# Interface chemistry of a minibinder against a Corynebacterium DUF4878 protein

A site that mixes nonpolar side chains with acidic and polar ones poses a chemical problem: a binder must cover the former without stripping the latter of water and leaving them unpaired. The DUF4878 domain-containing protein from Corynebacterium presented such a surface to a 79-residue helical minibinder.

Target sequence: MRKSLTLGGVLLATSLAITGCGSSGGSEKALKNAADEQLEVHTSLLEAAQQHQSGDSKKAEESAHDWVDQANEFQTDYLCKGQRNTVSPDEVVATVQSMNPSDVPSEDELEELRDKKDDAVKDLEESESSSDDEAYVTSDNEEFADYFNTSEIQLKKEDGDWKVCDSSFQLF

Starting binder sequence: RRRRSFRFFLALFYLFASSFFSNVGKDGLFDDDDDDDDTEEARRRLLRMIQNFASRYGLDEDELDEVAREVLRRFRRRR

Modelled complex:
């Protein structure tokens, strides 16, 4: 259900994610898709907070539970096992209920963040130390290091799919 | 200029801080076996999150201090 509602642009990103997740040579694409989905997951939590602040508490609670499912799917699909965090439904609901209106970014601020993400994942390249099962992705673009707080991101294949093994891709 | 996306970071930080405080307070200061190890791991994760998102959003020292003070204020209110 949520997939259908958000998938105008996300269907295109989901198509890329399916291609990237299925491709053995696709560590750079897997990184780009993970960055896209990480931001999408973070912004969908803000939707639940906005629903609560507008007085629609039942919808906000439903959205918070949907977020837990989305967060678990992201971690399973994109993160190495060592990078995954337990997601507590009760904590997510409590967090949504405790947020102030000033804690929610404007649409302009969100668009700026999307632009920074897009710049960060331009011109990705695998370093020479990469192998079939382990890749180190970097970029000459300064926004990469600024956005991820590192000059290089490790990916590893788990069960045939590239997973990101860096704390910059954790949801929290 | 340093305030771009600051609010996005603060919202995510509140999610993490709430989970961290619940874990620390719940298993606590007075309980058993592996609580100290779990608490230390949670602190390390909190610090990594702060470092990662401070860099991503370009927070300067004053903005980082403001986040730290707000986090401490919210934890003290719960205690």
């Amino acid at each position: 259900m949520r997939k259908s509602l958000t998938l105008g642009g996300v269907l295109l990103a989901t198509s890329l994610a399916i291609t990237g997740c299925g491709s053995s040579g696709g560590s750079e694409k897997a990184l780009k898709n993970a960055a896209d989905e990480q931001l999408e997951v973070h912004t969908s939590l803000l939707e639940a907070a906005q629903q609560h602040q507008s007085g629609d508490s039942k919808k906000a609670e439903e959205s918070a539970h949907d977020w837990v499912d989305q967060a678990n799917e992201f971690q399973t699909d994109y993160l190495c096992k060592g990078q995954r965090n337990t997601v507590s439904p009760d904590e997510v609901v409590a967090t949504v209920q405790s947020m102030n209106p000033s804690d929610v970014p404007s649409e302009d601020e969100l668009e700026e963040l999307r632009d920074k993400k897009d710049d960060a994942v331009k011109d990705l390249e695998e370093s020479e130390s990469s192998s079939d099962d382990e890749a180190y992705v970097t970029s000459d673009n300064e926004e990469f290091a600024d956005y991820f707080n590192t000059s290089e991101i490790q990916l590893k294949k788990e069960d045939g799919d590239w997973k990101v093994c860096d704390s910059s891709f954790q949801l929290f | 200029r340093r305030r771009r996306s600051f609010r996005f970071f603060l919202a995510l930080f509140y999610l993490f801080a709430s989970s961290f405080f619940s874990n620390v307070g719940k298993d606590g200061l007075f309980d058993d076996d592996d609580d100290d190890d779990d608490t230390e791991e949670a602190r390390r994760r909190l610090l990594r999150m702060i470092q990662n998102f401070a860099s991503r959003y370009g927070l300067d020292e004053d903005e980082l201090d403001e986040v730290a003070r707000e986090v401490l204020r919210r934890f003290r209110r719960r205690r």

All structures and binding outcomes were predictions, with no experimental measurements behind them. Each candidate was made from, and compared with, the best design so far, called the reference.

## The central faces of helices 1 and 3

When L15Y was applied to the binder, predicted binding went down. On helix 1, L15 had rested against target L45, W67, V92 and T95. The variant could not be placed reliably, suggesting that this largely nonpolar pocket did not accommodate a bigger, hydroxyl-bearing ring.

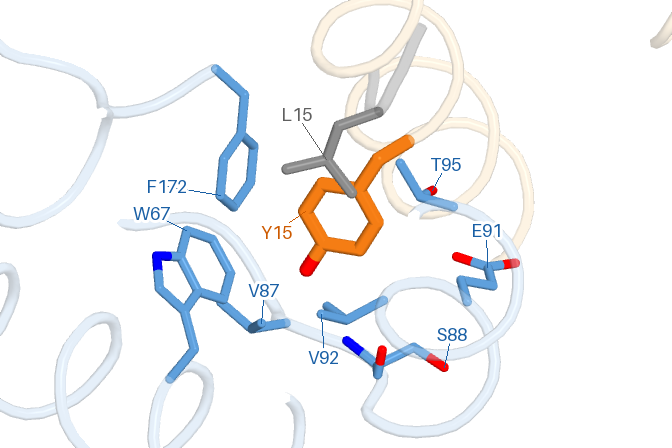
L15Y is shown with the old side chain gray, the new one orange, and target residues, including W67, V92 and T95, blue. Dashes in these pictures mark polar contacts in a single prediction; the description keeps to bonds found in a majority of the models.

Taken together, L15I, S19A and R56M appeared to favor binding in the model and were carried forward. The binder shifted, with I15 retaining target W67, V92 and T95 and A19 meeting target V87. On helix 3, M56 gave up several of arginine's backbone hydrogen bonds and lay against target Q38 and Y147. Better nonpolar fit may have compensated, although no mutation was isolated.

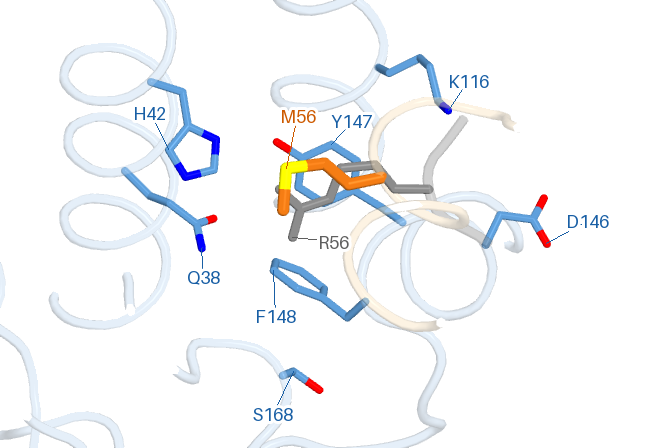
R56M is shown with target Q38, K116 and Y147.

Consider R7K, S18G, F20I and N52D, which together worsened predicted binding sharply and left no dependable pose. Binder N52 had hydrogen-bonded to target N149 and the S167 backbone. Aspartate lacks asparagine's side-chain donor, and glycine could have loosened helix 1, but neither explanation was tested separately.

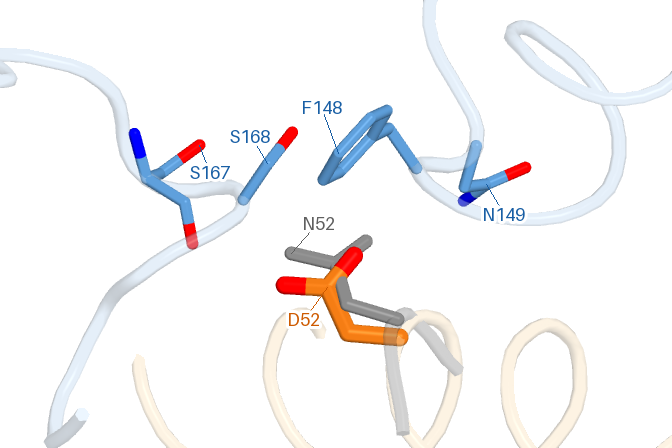
N52D is laid onto the earlier pose beside target N149, S167 and S168.

For this binder, R7Q, Q51R and M56I greatly hindered modelled binding. Binder R7 had touched target D103, and M56 had reached target Q38 and Y147, while Q51 was peripheral. The new placement was uncertain; shorter, branched isoleucine may have replaced methionine poorly.

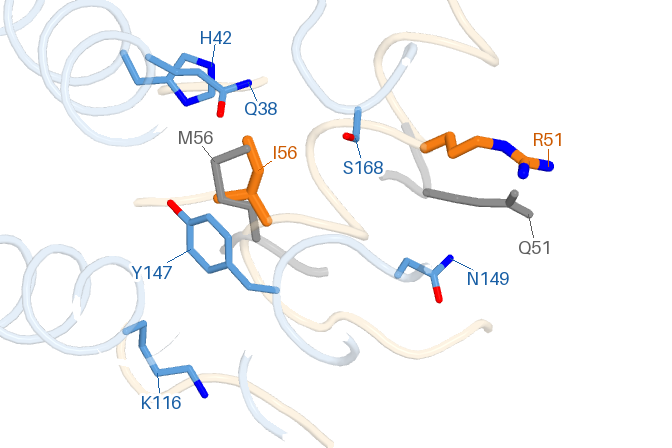
M56I and Q51R are shown with target Q38, Y147 and N149.

When F53Y was applied, predicted binding stayed about flat, and the reference stood. Binder F53 had no persistent partner, whereas tyrosine packed against and hydrogen-bonded to target H42. Losses elsewhere, including binder F16's contact with that histidine, may have offset the gain.

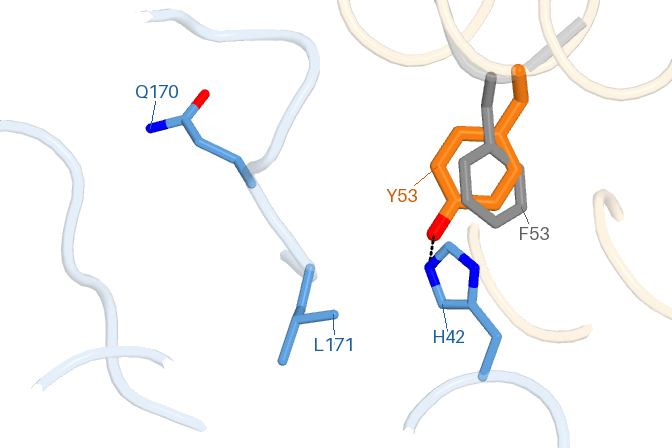
F53Y is shown with target H42, Q170 and L171.

Taken on its own, S55A appeared to disfavor computed binding. Alanine still touched target N149, but the backbone hydrogen bond to target K116 disappeared, as did binder M49's contact with target L171. Serine may therefore have helped position helix 3.

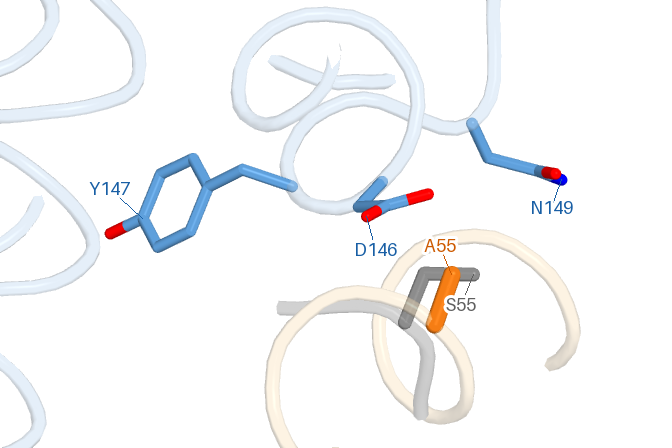
S55A is shown with target D146, Y147 and N149.

## Helix 1 and the flanking helix 4

Consider R4K, F16I and R74A, which together left predicted binding about the same and were not retained. Binder I16 lost phenylalanine's contacts with target H42, L171 and F172. The pose shifted, and new polar interactions, including a salt bridge from binder R78 to target E91, possibly compensated.

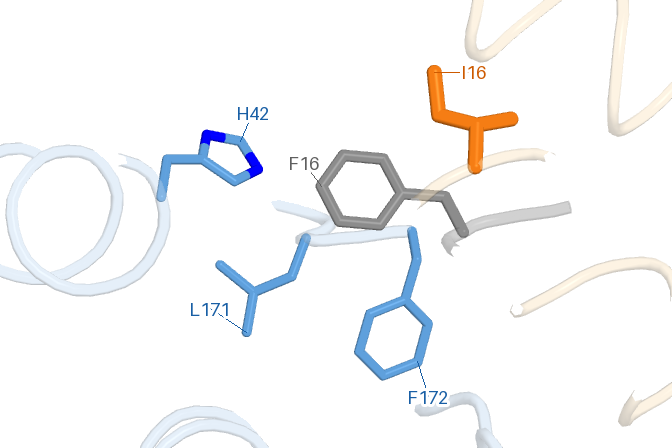
F16I is shown with target H42, L171 and F172.

For this binder, F8L hindered predicted binding. The helix 1 ring had nestled against target L46, M99 and P105, and the leucine variant had no reliable placement. Hydrophobicity alone seemed insufficient without phenylalanine's size or flat shape.

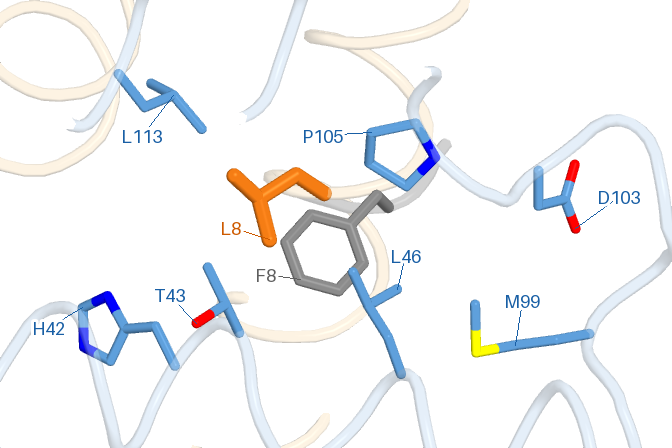
F8L is laid onto the earlier pose among target L46, M99 and P105.

When E70R was applied, computed binding went up, and this candidate became the reference. Neither side chain at this helix 4 position contacted the target steadily, although binder F8 and L12 both gained target L45. Direct contacts did not explain the result; the charge reversal may have suited the acidic target at longer range.

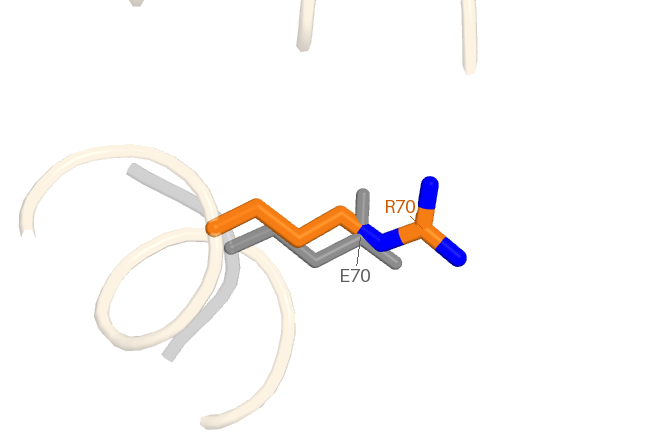
E70R is shown with no target residue close enough to be drawn.

Taken together, Y14K, S18K, A19Y and N52M appeared to disfavor modelled binding strongly. Binder S18 had adjoined target E91, A19 had fitted against target N85 and V87, and N52 had hydrogen-bonded to target N149. No trustworthy pose emerged, leaving crowding by tyrosine and loss of the amide as possible causes.

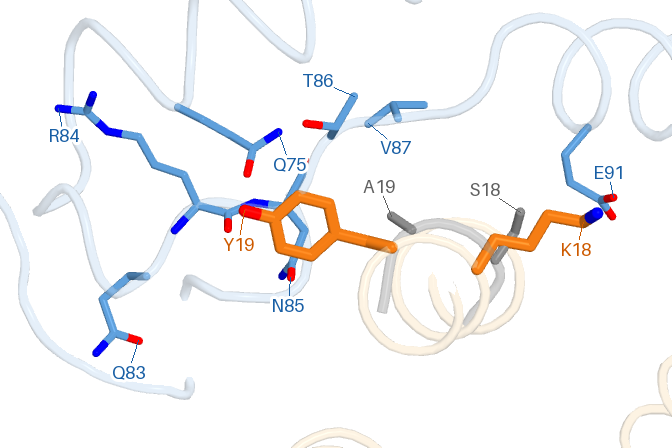
A19Y and S18K are laid onto the earlier pose near target N85, V87 and E91.

Consider F75G, which severely worsened predicted binding and left the placement uncertain. Binder F75 had only grazed target E91, too little to explain the loss. Replacing a large ring with flexible glycine may instead have destabilized helix 4 or its packing within the binder.

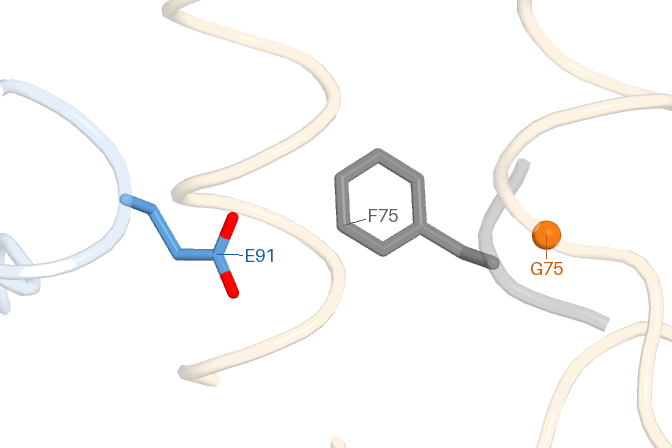
F75G is shown with target E91.

## The rim and core of the interface

For this binder, R7G helped predicted binding and was kept. The salt bridge to target D103 was lost, but neighboring binder F8 formed a backbone-to-backbone hydrogen bond with that residue and exchanged target L45 and M99 for H42 and T43. Removing the long side chain plausibly let helix 1 settle more favorably.

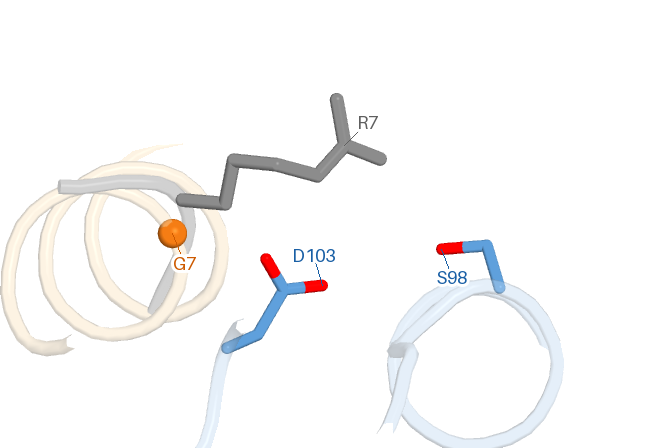
R7G is shown with target S98 and D103.

When F16I, S22N and R48N were applied, computed binding stayed roughly flat, and the reference was unchanged. Binder I16 preserved the contact with target F172, N22 only brushed the target, and position 48 remained unengaged. Added contacts elsewhere, such as binder F53 against target H42, brought no clear benefit.

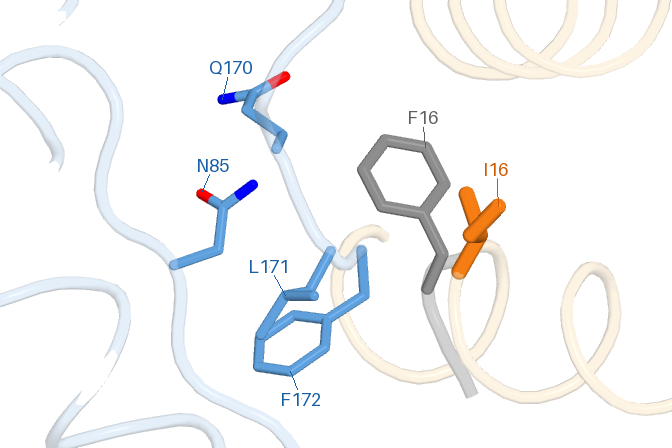
F16I is shown with target N85, L171 and F172.

Taken as a set, R4K, F16I, N52S and R73E appeared to favor predicted binding and gave the new reference. Binder S52 stayed against target S168 but lacked the hydrogen bond to N149, while binder R48 gained one to the target F148 backbone. The other mutated positions changed their contacts little. A smaller residue 52 may have let helix 3 adjust, but the credit could not be assigned.

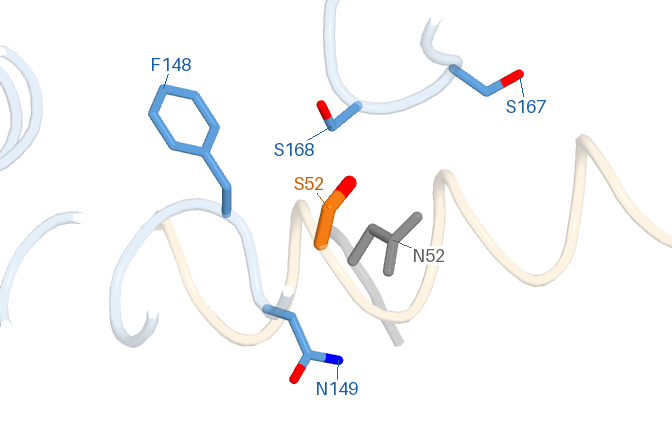
N52S is shown with target F148, N149 and S168.

Consider F9Y, which tended to leave modelled binding alone and was not adopted. Tyrosine gave a previously unengaged position a hydrogen bond to target E109, while binder F8 lost target H42. Competition from water may have limited the new bond's value.

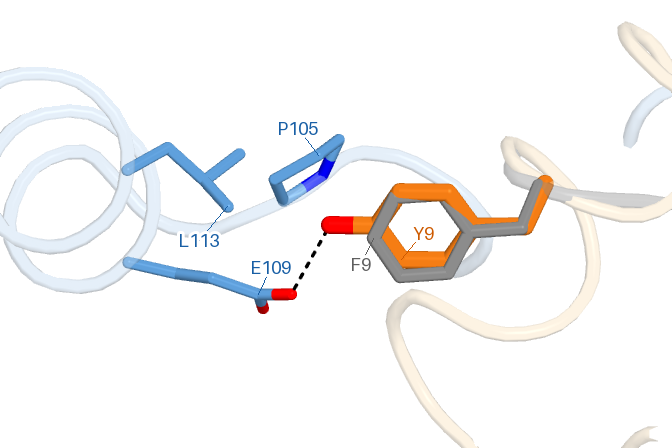
F9Y is shown with target P105, E109 and L113.

For this binder, A11L, I15L, R48M and M56F greatly hindered predicted binding. Binder A11 had touched target M99, I15 had filled the pocket at target W67, R48 had paired with target D166, and M56 had lain against target Y147 and F148. With no reliable new pose, crowding at positions 11 or 56 and loss of the salt bridge remained conjectures.

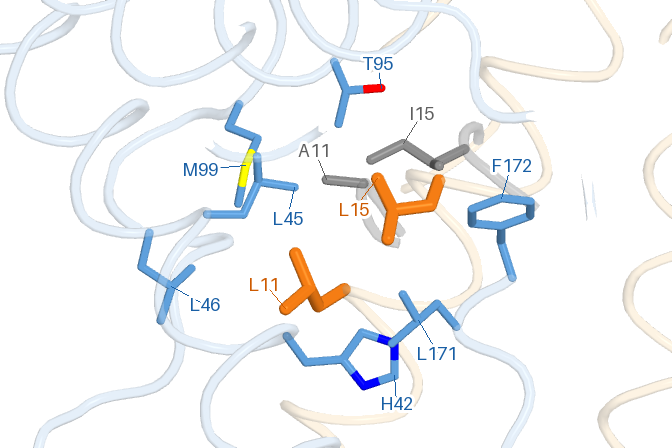
I15L and A11L are shown with target L45, T95, M99 and F172.

When R3K, F8V and Y57F were applied, computed binding fell steeply. Binder V8 kept target L46 and P105 but lost H42, T43 and the backbone bond to D103. Binder F57 kept target L113 but neither touched nor hydrogen-bonded to H42. Either loss could have mattered, whereas binder position 3 had been marginal to the interface.

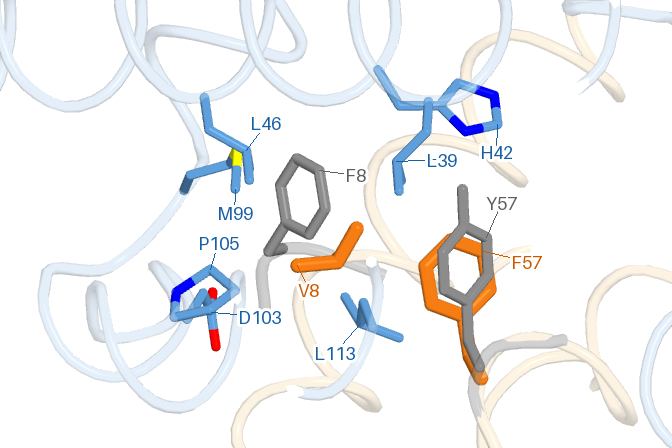
F8V and Y57F are shown with target H42, L46, P105 and L113.

## The assembled interface

The best design came from the R4K, F16I, N52S and R73E candidate, which inherited L15I, S19A, R56M, E70R and R7G. It had a confidently modelled interface and was predicted to bind far better than the starting binder.

Final binder sequence: RRRKSFGFFLALFYIIASAFFSNVGKDGLFDDDDDDDDTEEARRRLLRMIQSFASMYGLDEDELDEVARRVLERFRRRR

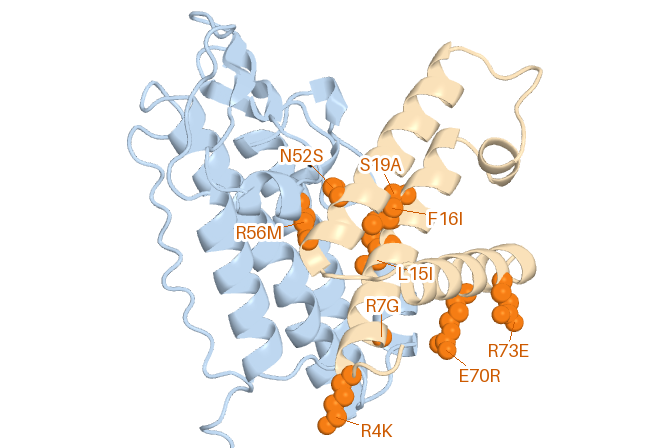
The whole final complex is shown with the target pale blue, the binder pale orange, and side chains that differ from the start as orange spheres.

On binder helix 1, the predictions favored phenylalanine at position 8, against target H42, L46 and P105, and a branched aliphatic residue at 15, in the pocket around target W67. Glycine was preferred to arginine at 7, and isoleucine sufficed at 16. Small residues at 11 and 19 also seemed suitable, on evidence from combined mutations only.

On helix 3, the favored design placed arginine 48 by target D166, serine 52 by target S168, serine 55 by target K116, methionine 56 on target Y147, and tyrosine 57 at target H42. Of these, only position 55 was tested alone. On helix 4, arginine at 70 and phenylalanine at 75 were favored despite little direct contact. The predictions argued against smaller aliphatic residues at 8, tyrosine at 15, alanine at 55 and glycine at 75, and gave no clear reward for added hydroxyls at 9 or 53.